# Nanobody interface notes: Doc toxin (death on curing protein) from *Methylovulum miyakonense*

Target, Doc toxin: MVNKIYLAQIYFTDLSAYKIRPILVIKELDNDCICLQLTSQYRDNRIKLTNDDLIDGILKTDSLIIVPKNFTLHKTVLKRYIGEIKREKAVDIYKNFCKEIGCNK

Starting nanobody, numbered sequentially like the target: QVQLVESGGGLVQPGGSLRLSCAASRSLLELVGVGWYRQAPGKERESVASHFRGYPPDYADSVKGRFTISRDNAKNTVYLQMNSLKPEDTAVYYCTTWEEGAIHESWGQGTQVTVSS

A model of the two together, with the target as the first chain:
């Protein structure tokens, strides 16, 4: 499931309600995965993601990946497979994530 | 809360067809997704079909080409057309819906489908 994009059922931090949002899985754990959120809103330090970056599937709109913000999600909240990103794009995302969290300190 | 009532299950011979219906107590236009799950005896509940707003319908590999999810917005009803039924399709089928801003997704009570000669 790594480098794949899914629609996920994501709760607000106060657990009052959920939204359905696209996410990219960057690491698989036993029953969980570590994920990055996709958004359509432009801001600095967001990585562009378009259909040209996919090896499979389709995005309904051009997207941005939020870094370094990440989620640990239970696999059961992944509700629909959307697509898979190209390896070279995954490397770019991982390098940017590591840069943002200071991996070389 | 969205209330969901499934119907259309029953006993059918292999190769037969059934159409499941799921009546919703609220407009389907307010929902971000609809789906069908099934649970066979002794097995975990599994997704069969889903249709999220903005994406094509998605199906489990075991039912692709045989099952079709659809909806009638005027009747607030979700359907699952099941063709070329096999004994392995025997299960309780559940309708589910997703509404953003709710605390939980909604589920129906289930309808039994039995495929046997």
């Amino acid at each position: 499931m790594v480098n794949k994009i899914y629609l996920a059922q994501i709760y607000f931090t106060d657990l009052s309600a959920y939204k359905i949002r696209p996410i990219l899985v960057i690491k698989e754990l036993d029953n969980d995965c570590i994920c990055l959120q996709l958004t359509s809103q432009y801001r600095d330090n967001r990585i562009k993601l378009t259909n040209d970056d996919l090896i499979d599937g389709i995005l309904k709109t051009d997207s941005l990946i939020i870094v370094p913000k990440n989620f640990t999600l239970h696999k059961t909240v992944l509700k629909r497979y959307i697509g898979e990103i190209k390896r070279e794009k995954a490397v770019d995302i991982y390098k940017n994530f590591c840069k943002e969290i200071g991996c070389n300190k | 809360q969205v209330q969901l009532v499934e119907s259309g299950g029953g006993l059918v011979q292999p190769g037969g067809s059934l159409r499941l219906s799921c009546a919703a107590s609220r407009s389907l236009l307010e929902l971000v997704g609809v789906g069908w799950y099934r649970q066979a005896p002794g097995k975990e509940r599994e997704s069969v079909a889903s249709h999220f707003r903005g994406y094509p319908p998605d199906y489990a590999d075991s039912v692709k080409g045989r099952f079709t999810i659809s909806r009638d917005n005027a009747k607030n009803t979700v359907y699952l057309q099941m063709n070329s039924l096999k004994p392995e399709d025997t299960a309780v089928y559940y309708c589910t819906t997703w509404e953003e801003g709710a605390i939980h997704e909604s589920w129906g009570q289930g309808t039994q489908v039995t495929v046997s000669s």

Every structure, contact and change in affinity described here is a computer prediction made at the binding interface, not a laboratory measurement.

## CDR3 along the Tyr18–Arg21 strand, with its CDR1 and CDR2 neighbours

The first mutant combines Phe52Ser in CDR2 with Gly101Tyr in CDR3. In the parent, here the starting nanobody, Phe52 packs against the target's Leu7, Ile20, Lys79 and Arg80, while Gly101 pairs backbone to backbone with the target's Tyr18. Predicted affinity is far lower, and the parent stays. The model does not settle on a binding pose, so no new contacts can be read. Serine is small and polar, so a likely factor is the loss of Phe52's greasy surface, but the two swaps are not separated here.

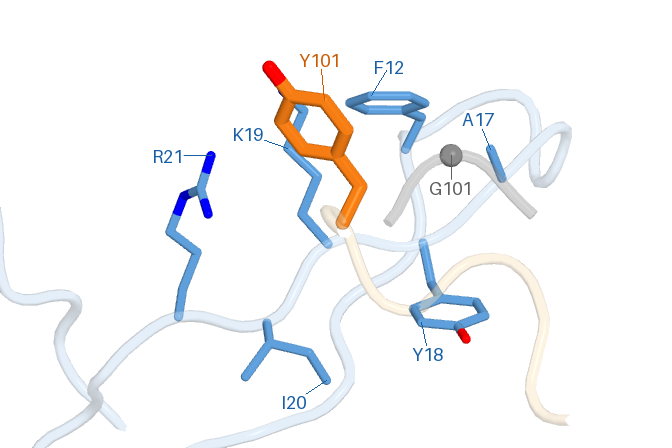
Gly101Tyr laid onto the parent's pose, with the old side chain in gray, the new one in orange and the target's Phe12, Ala17, Tyr18, Lys19, Ile20 and Arg21 in blue. Only one of the repeated predictions is pictured each time, with dashes for its possible hydrogen bonds; the discussion ignores those that don't recur across predictions.

The next mutant carries Glu100Asp and Ile103Thr, both in CDR3. Glu100 packs on the target's Lys19, hydrogen-bonds to the backbone of Ile20 and forms a salt bridge with Arg21. Ile103 uses its own backbone to hydrogen-bond to the target's Tyr11. This time predicted affinity is higher, and both swaps carry forward into a new parent. Asp100 keeps Lys19 and the Ile20 backbone but shows no salt bridge to Arg21 in this model; Thr103 keeps the backbone bond to Tyr11. The shorter acid may simply fit better beside this strand, though the contacts do not show why the pair gains, or which swap matters more.

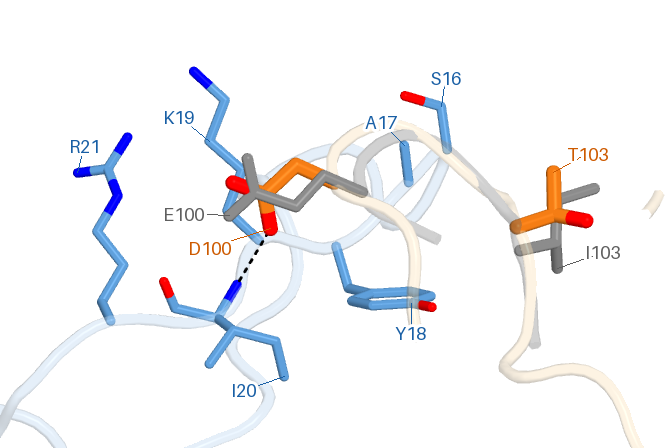
Glu100Asp and Ile103Thr, with the target's Ser16, Ala17, Tyr18, Lys19, Ile20 and Arg21.

Val32Phe in CDR1 and Glu105Tyr in CDR3 come together in the following mutant. Val32 packs on the target's Ile20, and Glu105 hydrogen-bonds to its Gln9. Predicted affinity drops to far lower than the parent's, so neither swap is kept. The whole pose shifts: Phe32 and Tyr105 have no lasting contact with the target, and the binder's Trp98 comes away from the target's Lys79. Two larger aromatic side chains are probably hard to fit at once, but the model cannot say which one causes the shift.

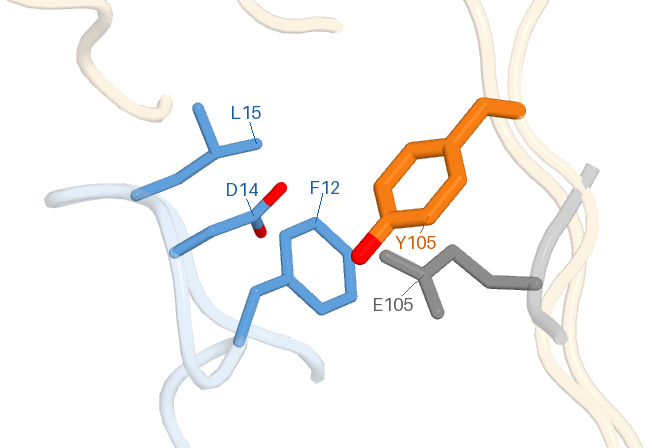
Glu105Tyr, with the old binder laid onto the new pose and the target's Phe12, Asp14 and Leu15 drawn.

## CDR2 over Ile58, Lys60 and Arg80

Three CDR2 swaps make up this mutant: Ser50Glu, Pro56Tyr and Asp58Tyr. Ser50 only grazes the target's Lys79 and Arg80, Pro56 hydrogen-bonds through its backbone to Arg80, and Asp58 packs on Arg80. The outcome is a higher predicted affinity, and all three swaps enter the parent. Glu50 now forms a salt bridge with Arg80, Tyr56 packs on the target's Ile58 and Lys60, and Tyr58 packs on Arg80. Elsewhere, the side chain of Thr103 gains a hydrogen bond to the backbone of the target's Ser16, while Phe52 loses Lys79. An acid facing an arginine, flanked by broad aromatic rings, plausibly suits this basic patch, but the gain belongs to the trio as a whole.

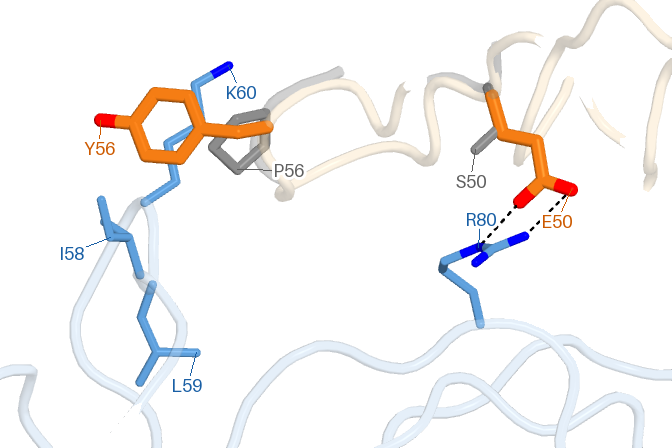
Ser50Glu and Pro56Tyr, with the old binder laid onto the new pose and the target's Ile58, Leu59, Lys60 and Arg80 drawn.

Tyr55Trp is a single swap in the same loop. Tyr55 packs on the target's Leu7 and Ile82. Predicted affinity is far lower with tryptophan, and Tyr55 stays in the parent. Oddly, Trp55 touches more of the target than tyrosine did, holding Leu7 and Ile82 and adding Pro22 and Leu59. The contacts therefore do not explain the loss; the larger side chain may carry a cost that they do not reveal.

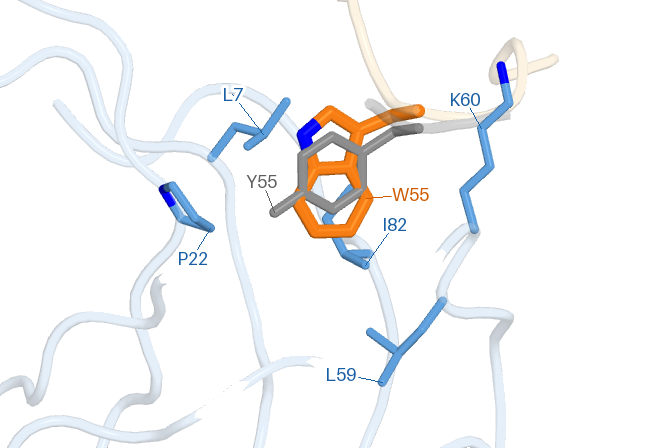
Tyr55Trp, with the target's Leu7, Pro22, Leu59, Lys60 and Ile82.

Glu50Ser tests one member of the earlier trio alone, removing the side chain that forms the salt bridge with the target's Arg80. Predicted affinity is lower, so Glu50 is retained. Ser50 merely grazes Arg80. Around it, Tyr56 gains a backbone hydrogen bond to Arg80 but loses its packing on Lys60, Trp98 reaches the target's Gln9, and Thr103 makes a backbone hydrogen bond to Tyr11. These additions do not make up the difference, probably because serine has no charge to offer the arginine.

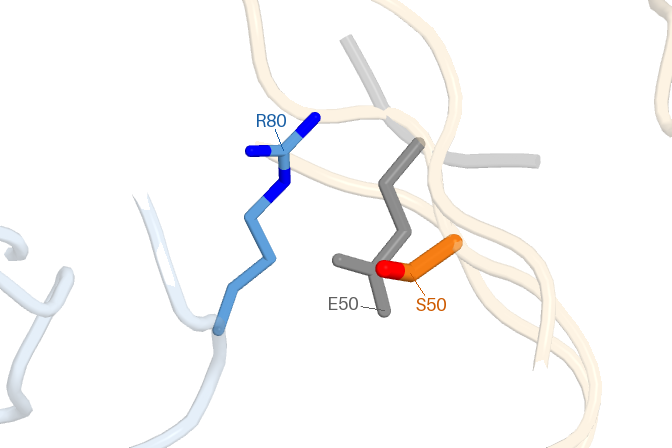
Glu50Ser, with the target's Arg80.

Tyr56Ser is also a lone swap. Tyr56 packs on the target's Ile58 and Lys60. The mutant falls far below the parent in predicted affinity and is dropped. Ser56 keeps no steady contact with the target. The likely reason is size: serine is too small to replace the broad tyrosine ring over these two residues.

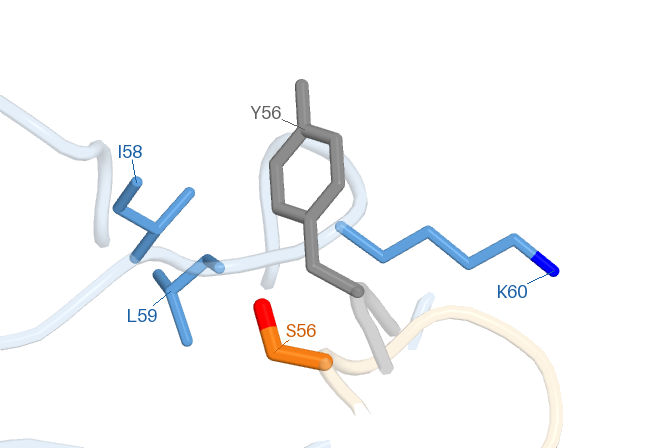
Tyr56Ser, with the target's Ile58, Leu59 and Lys60.

Methionine goes in at three places in the next mutant: Phe52Met, Tyr56Met and Glu105Met. In the parent, Phe52 packs on the target's Leu7 and Ile20, Tyr56 on its Ile58 and Lys60, and Glu105 lies loosely beside Gln9 and Tyr18. Predicted affinity is far lower, and the parent is unchanged. No dependable pose emerges, so the new contacts are unknown. Methionine is greasy but not aromatic, which suggests that hydrophobicity alone may not replace the two rings; the share of each swap remains open.

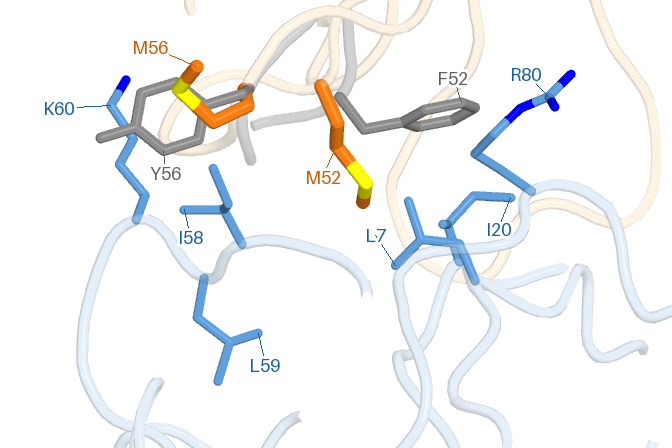
Phe52Met and Tyr56Met laid onto the parent's pose, with the target's Leu7, Ile20, Ile58, Leu59, Lys60 and Arg80.

Tyr58Asp, Asp100Glu and Glu105Gln are combined next. Tyr58 packs on the target's Arg80. Asp100 packs on Lys19, hydrogen-bonds to the Ile20 backbone and, in this parent, forms a salt bridge with Arg21. Glu105 sits lightly against Gln9 and Tyr18. The combination has far lower predicted affinity and is not carried forward. Asp58 packs on Arg80 and forms a salt bridge with it, but Glu50 loses its own, and Tyr56 leaves Ile58 and Lys60. Glu100 keeps only the Arg21 salt bridge, while Gln105 still sits lightly against the same two residues. Phe52 gains Lys79, and Tyr55 gains Lys60 and Arg80. One plausible reading is that two nearby acids compete for Arg80, though the other swaps may contribute.

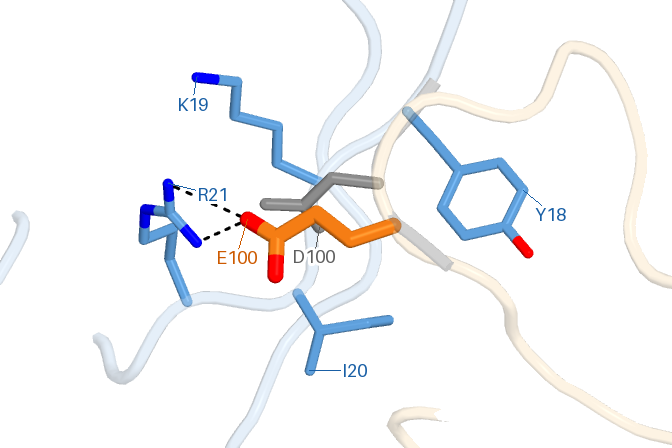
Asp100Glu, with the target's Tyr18, Lys19, Ile20 and Arg21.

## The CDR1 edge and the CDR3 turn

Glu30Arg reverses a charge in CDR1, at a position with no steady contact with the target. Predicted affinity is higher, and Arg30 joins the parent. Yet Arg30 does not make steady contact either, so the contacts leave this gain unexplained.

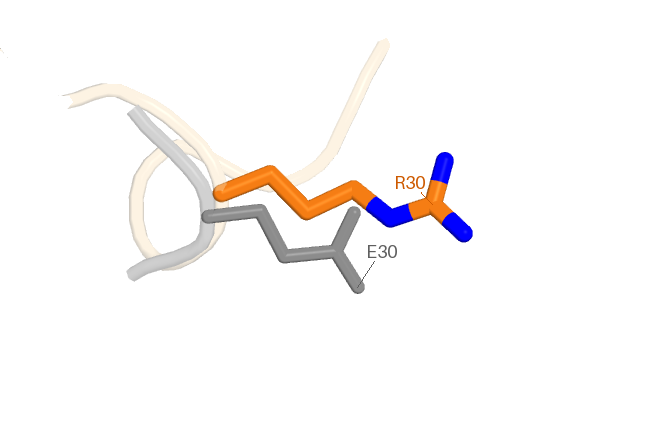
Glu30Arg, where no target residue is close enough to be drawn.

Gly54Trp in CDR2 is joined by Asp100Trp and Ala102Val in CDR3. Gly54 skims the target's Lys60; Asp100 holds Lys19, the Ile20 backbone and Arg21; Ala102 pairs backbone to backbone with Tyr18 and packs on it. This mutant has far lower predicted affinity, and the parent stands. Its pose is too uncertain for contacts to be read. Replacing an acid with a bulky neutral ring beside Lys19 and Arg21 is a likely problem, but three swaps are mixed here.

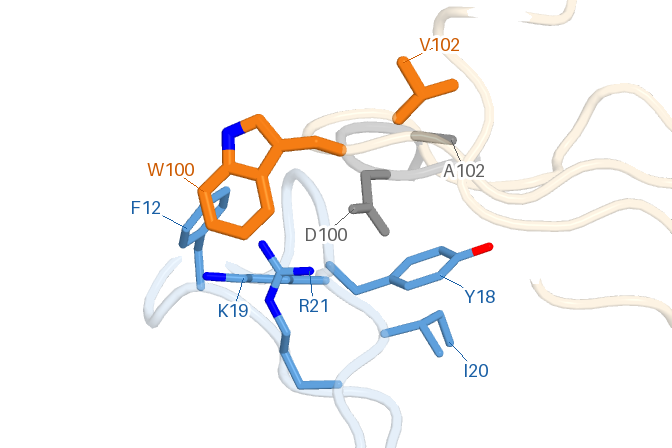
Asp100Trp and Ala102Val, with the target's Phe12, Tyr18, Lys19, Ile20 and Arg21.

Gly54Ala and Ala102Lys revisit two of those positions, where the parent has the same light touch on Lys60 and the same backbone pairing and packing at Tyr18. Predicted affinity is lower, though not drastically, and neither swap is kept. Ala54 still skims Lys60. Lys102 keeps the backbone pairing but no longer packs on Tyr18, a loss that may account for some of the drop.

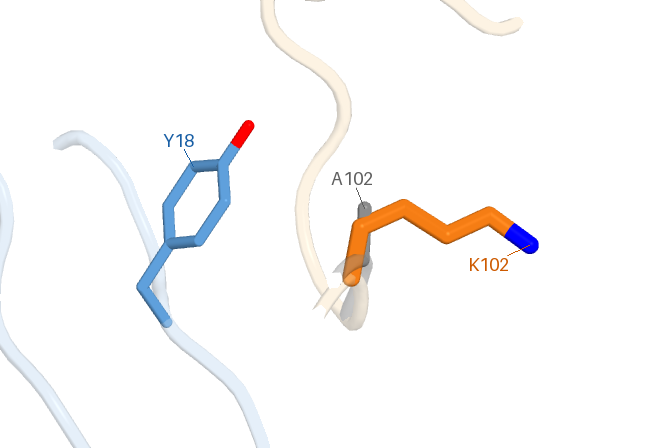
Ala102Lys, with the target's Tyr18.

Asp100Gly and Gly101Ile are neighbouring swaps. Asp100 supplies the contacts to Lys19, the Ile20 backbone and Arg21, and Gly101 the backbone pairing with Tyr18. The pair has far lower predicted affinity, leaving the parent in place. Without a reliable pose, no replacement contacts can be named. Glycine lacks the acid that faces the target's basic residues, a probable contributor, but the effect of Ile101 cannot be separated.

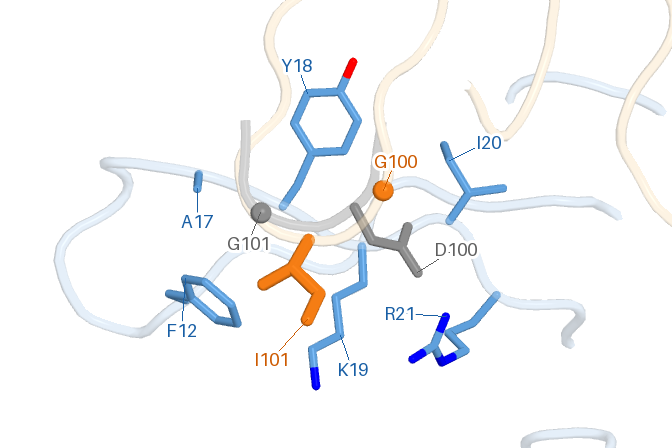
Asp100Gly and Gly101Ile, with the target's Phe12, Ala17, Tyr18, Lys19, Ile20 and Arg21.

## CDR2 and CDR3 contacts, one residue at a time

Tyr58Asp now stands alone, replacing the ring that packs on the target's Arg80. Predicted affinity is far lower, and Tyr58 remains. Asp58 still packs on Arg80, but Glu50 loses its salt bridge there and Tyr56 loses Ile58 and Lys60. Phe52's new contact with Lys79 and Tyr56's backbone hydrogen bond to Arg80 do not compensate. A second acid close to Glu50 probably disturbs the arrangement around this arginine.

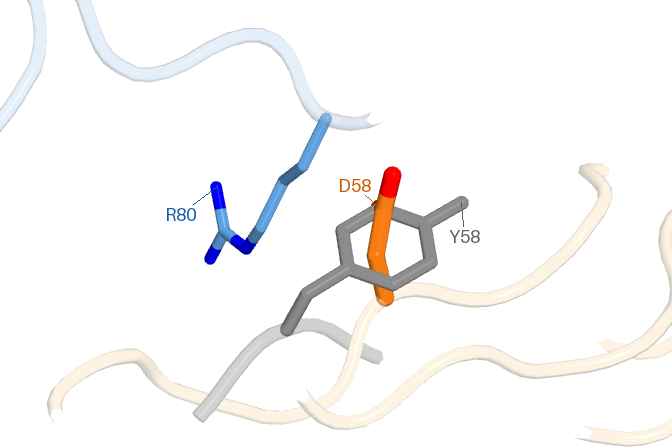
Tyr58Asp, with the target's Arg80.

Asp100Trp is likewise a lone swap, removing the acid that packs on Lys19, hydrogen-bonds to the Ile20 backbone and pairs with Arg21. The result is a far lower predicted affinity, so Asp100 stays. The model finds no trustworthy pose. Tryptophan cannot supply the negative charge, which is the likeliest reason.

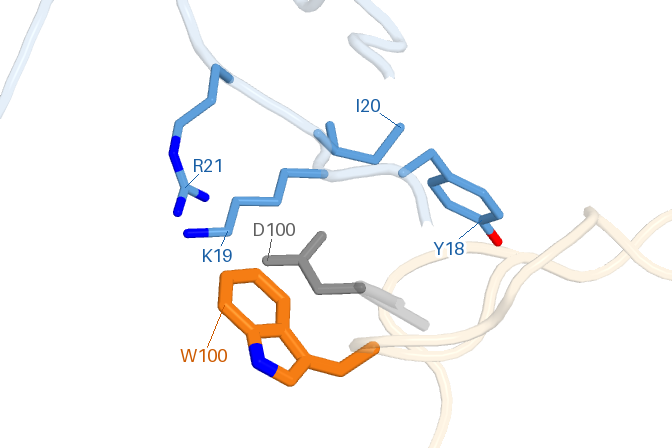
Asp100Trp, with the target's Tyr18, Lys19, Ile20 and Arg21.

Phe52Leu exchanges one greasy side chain for another where Phe52 packs on the target's Leu7 and Ile20. Predicted affinity is far lower, and Phe52 is kept. Again the pose is unresolved. Leucine is smaller and has no aromatic ring, so the site probably depends on more than greasiness.

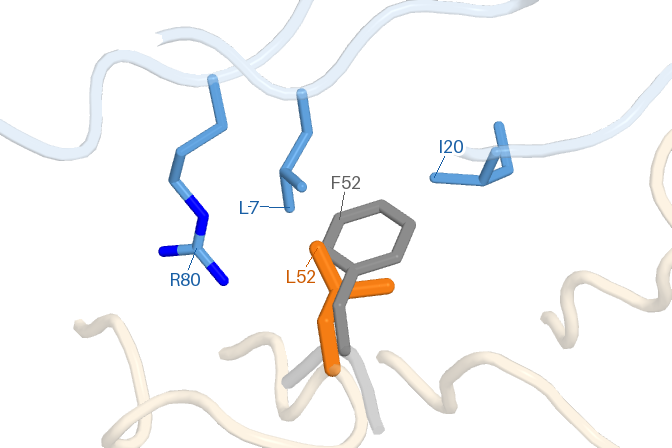
Phe52Leu, with the target's Leu7, Ile20 and Arg80.

The best design overall is the parent that includes Arg30. It differs from the start by Glu30Arg, Ser50Glu, Pro56Tyr, Asp58Tyr, Glu100Asp and Ile103Thr, and its predicted affinity is far higher.

Final nanobody: QVQLVESGGGLVQPGGSLRLSCAASRSLLRLVGVGWYRQAPGKERESVAEHFRGYYPYYADSVKGRFTISRDNAKNTVYLQMNSLKPEDTAVYYCTTWEDGATHESWGQGTQVTVSS

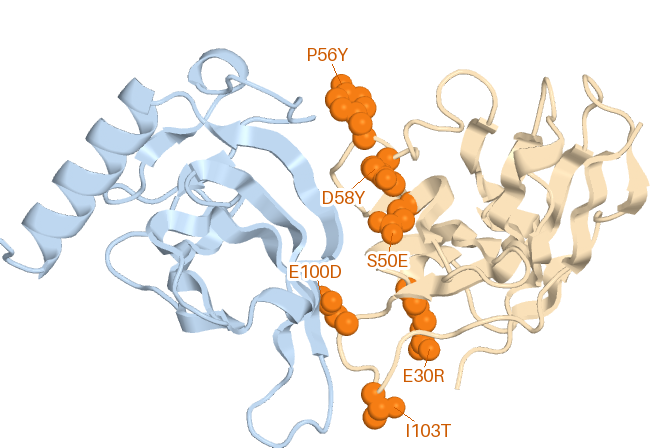
The whole final complex, with the target in pale blue, the binder in pale orange and the side chains that differ from the start as orange spheres.

## What this target wants from a binder

The predictions favor aromatic side chains across CDR2. Phe52 covers Leu7 and Ile20, and leucine fails there even alone. Tyr55 covers Leu7 and Ile82, where tryptophan is too much despite its added contacts. Tyr56 covers Ile58 and Lys60, and serine is a poor substitute.

They also favor acids placed with care. Glu50 suits Arg80, with Tyr58 beside it rather than a second acid. Asp100 suits Lys19, the Ile20 backbone and Arg21; tryptophan fails there alone, while glycine and glutamate do poorly only in combinations that blur their own effect.

Gly101 and Ala102 pair with Tyr18 through their backbones. Keeping them small looks prudent, but every swap there came with others. The same doubt covers Val32, Glu105 and the benefit of Thr103. Arg30 helps in the predictions without a visible contact, so it is a weaker guide to design than the residues that touch the target.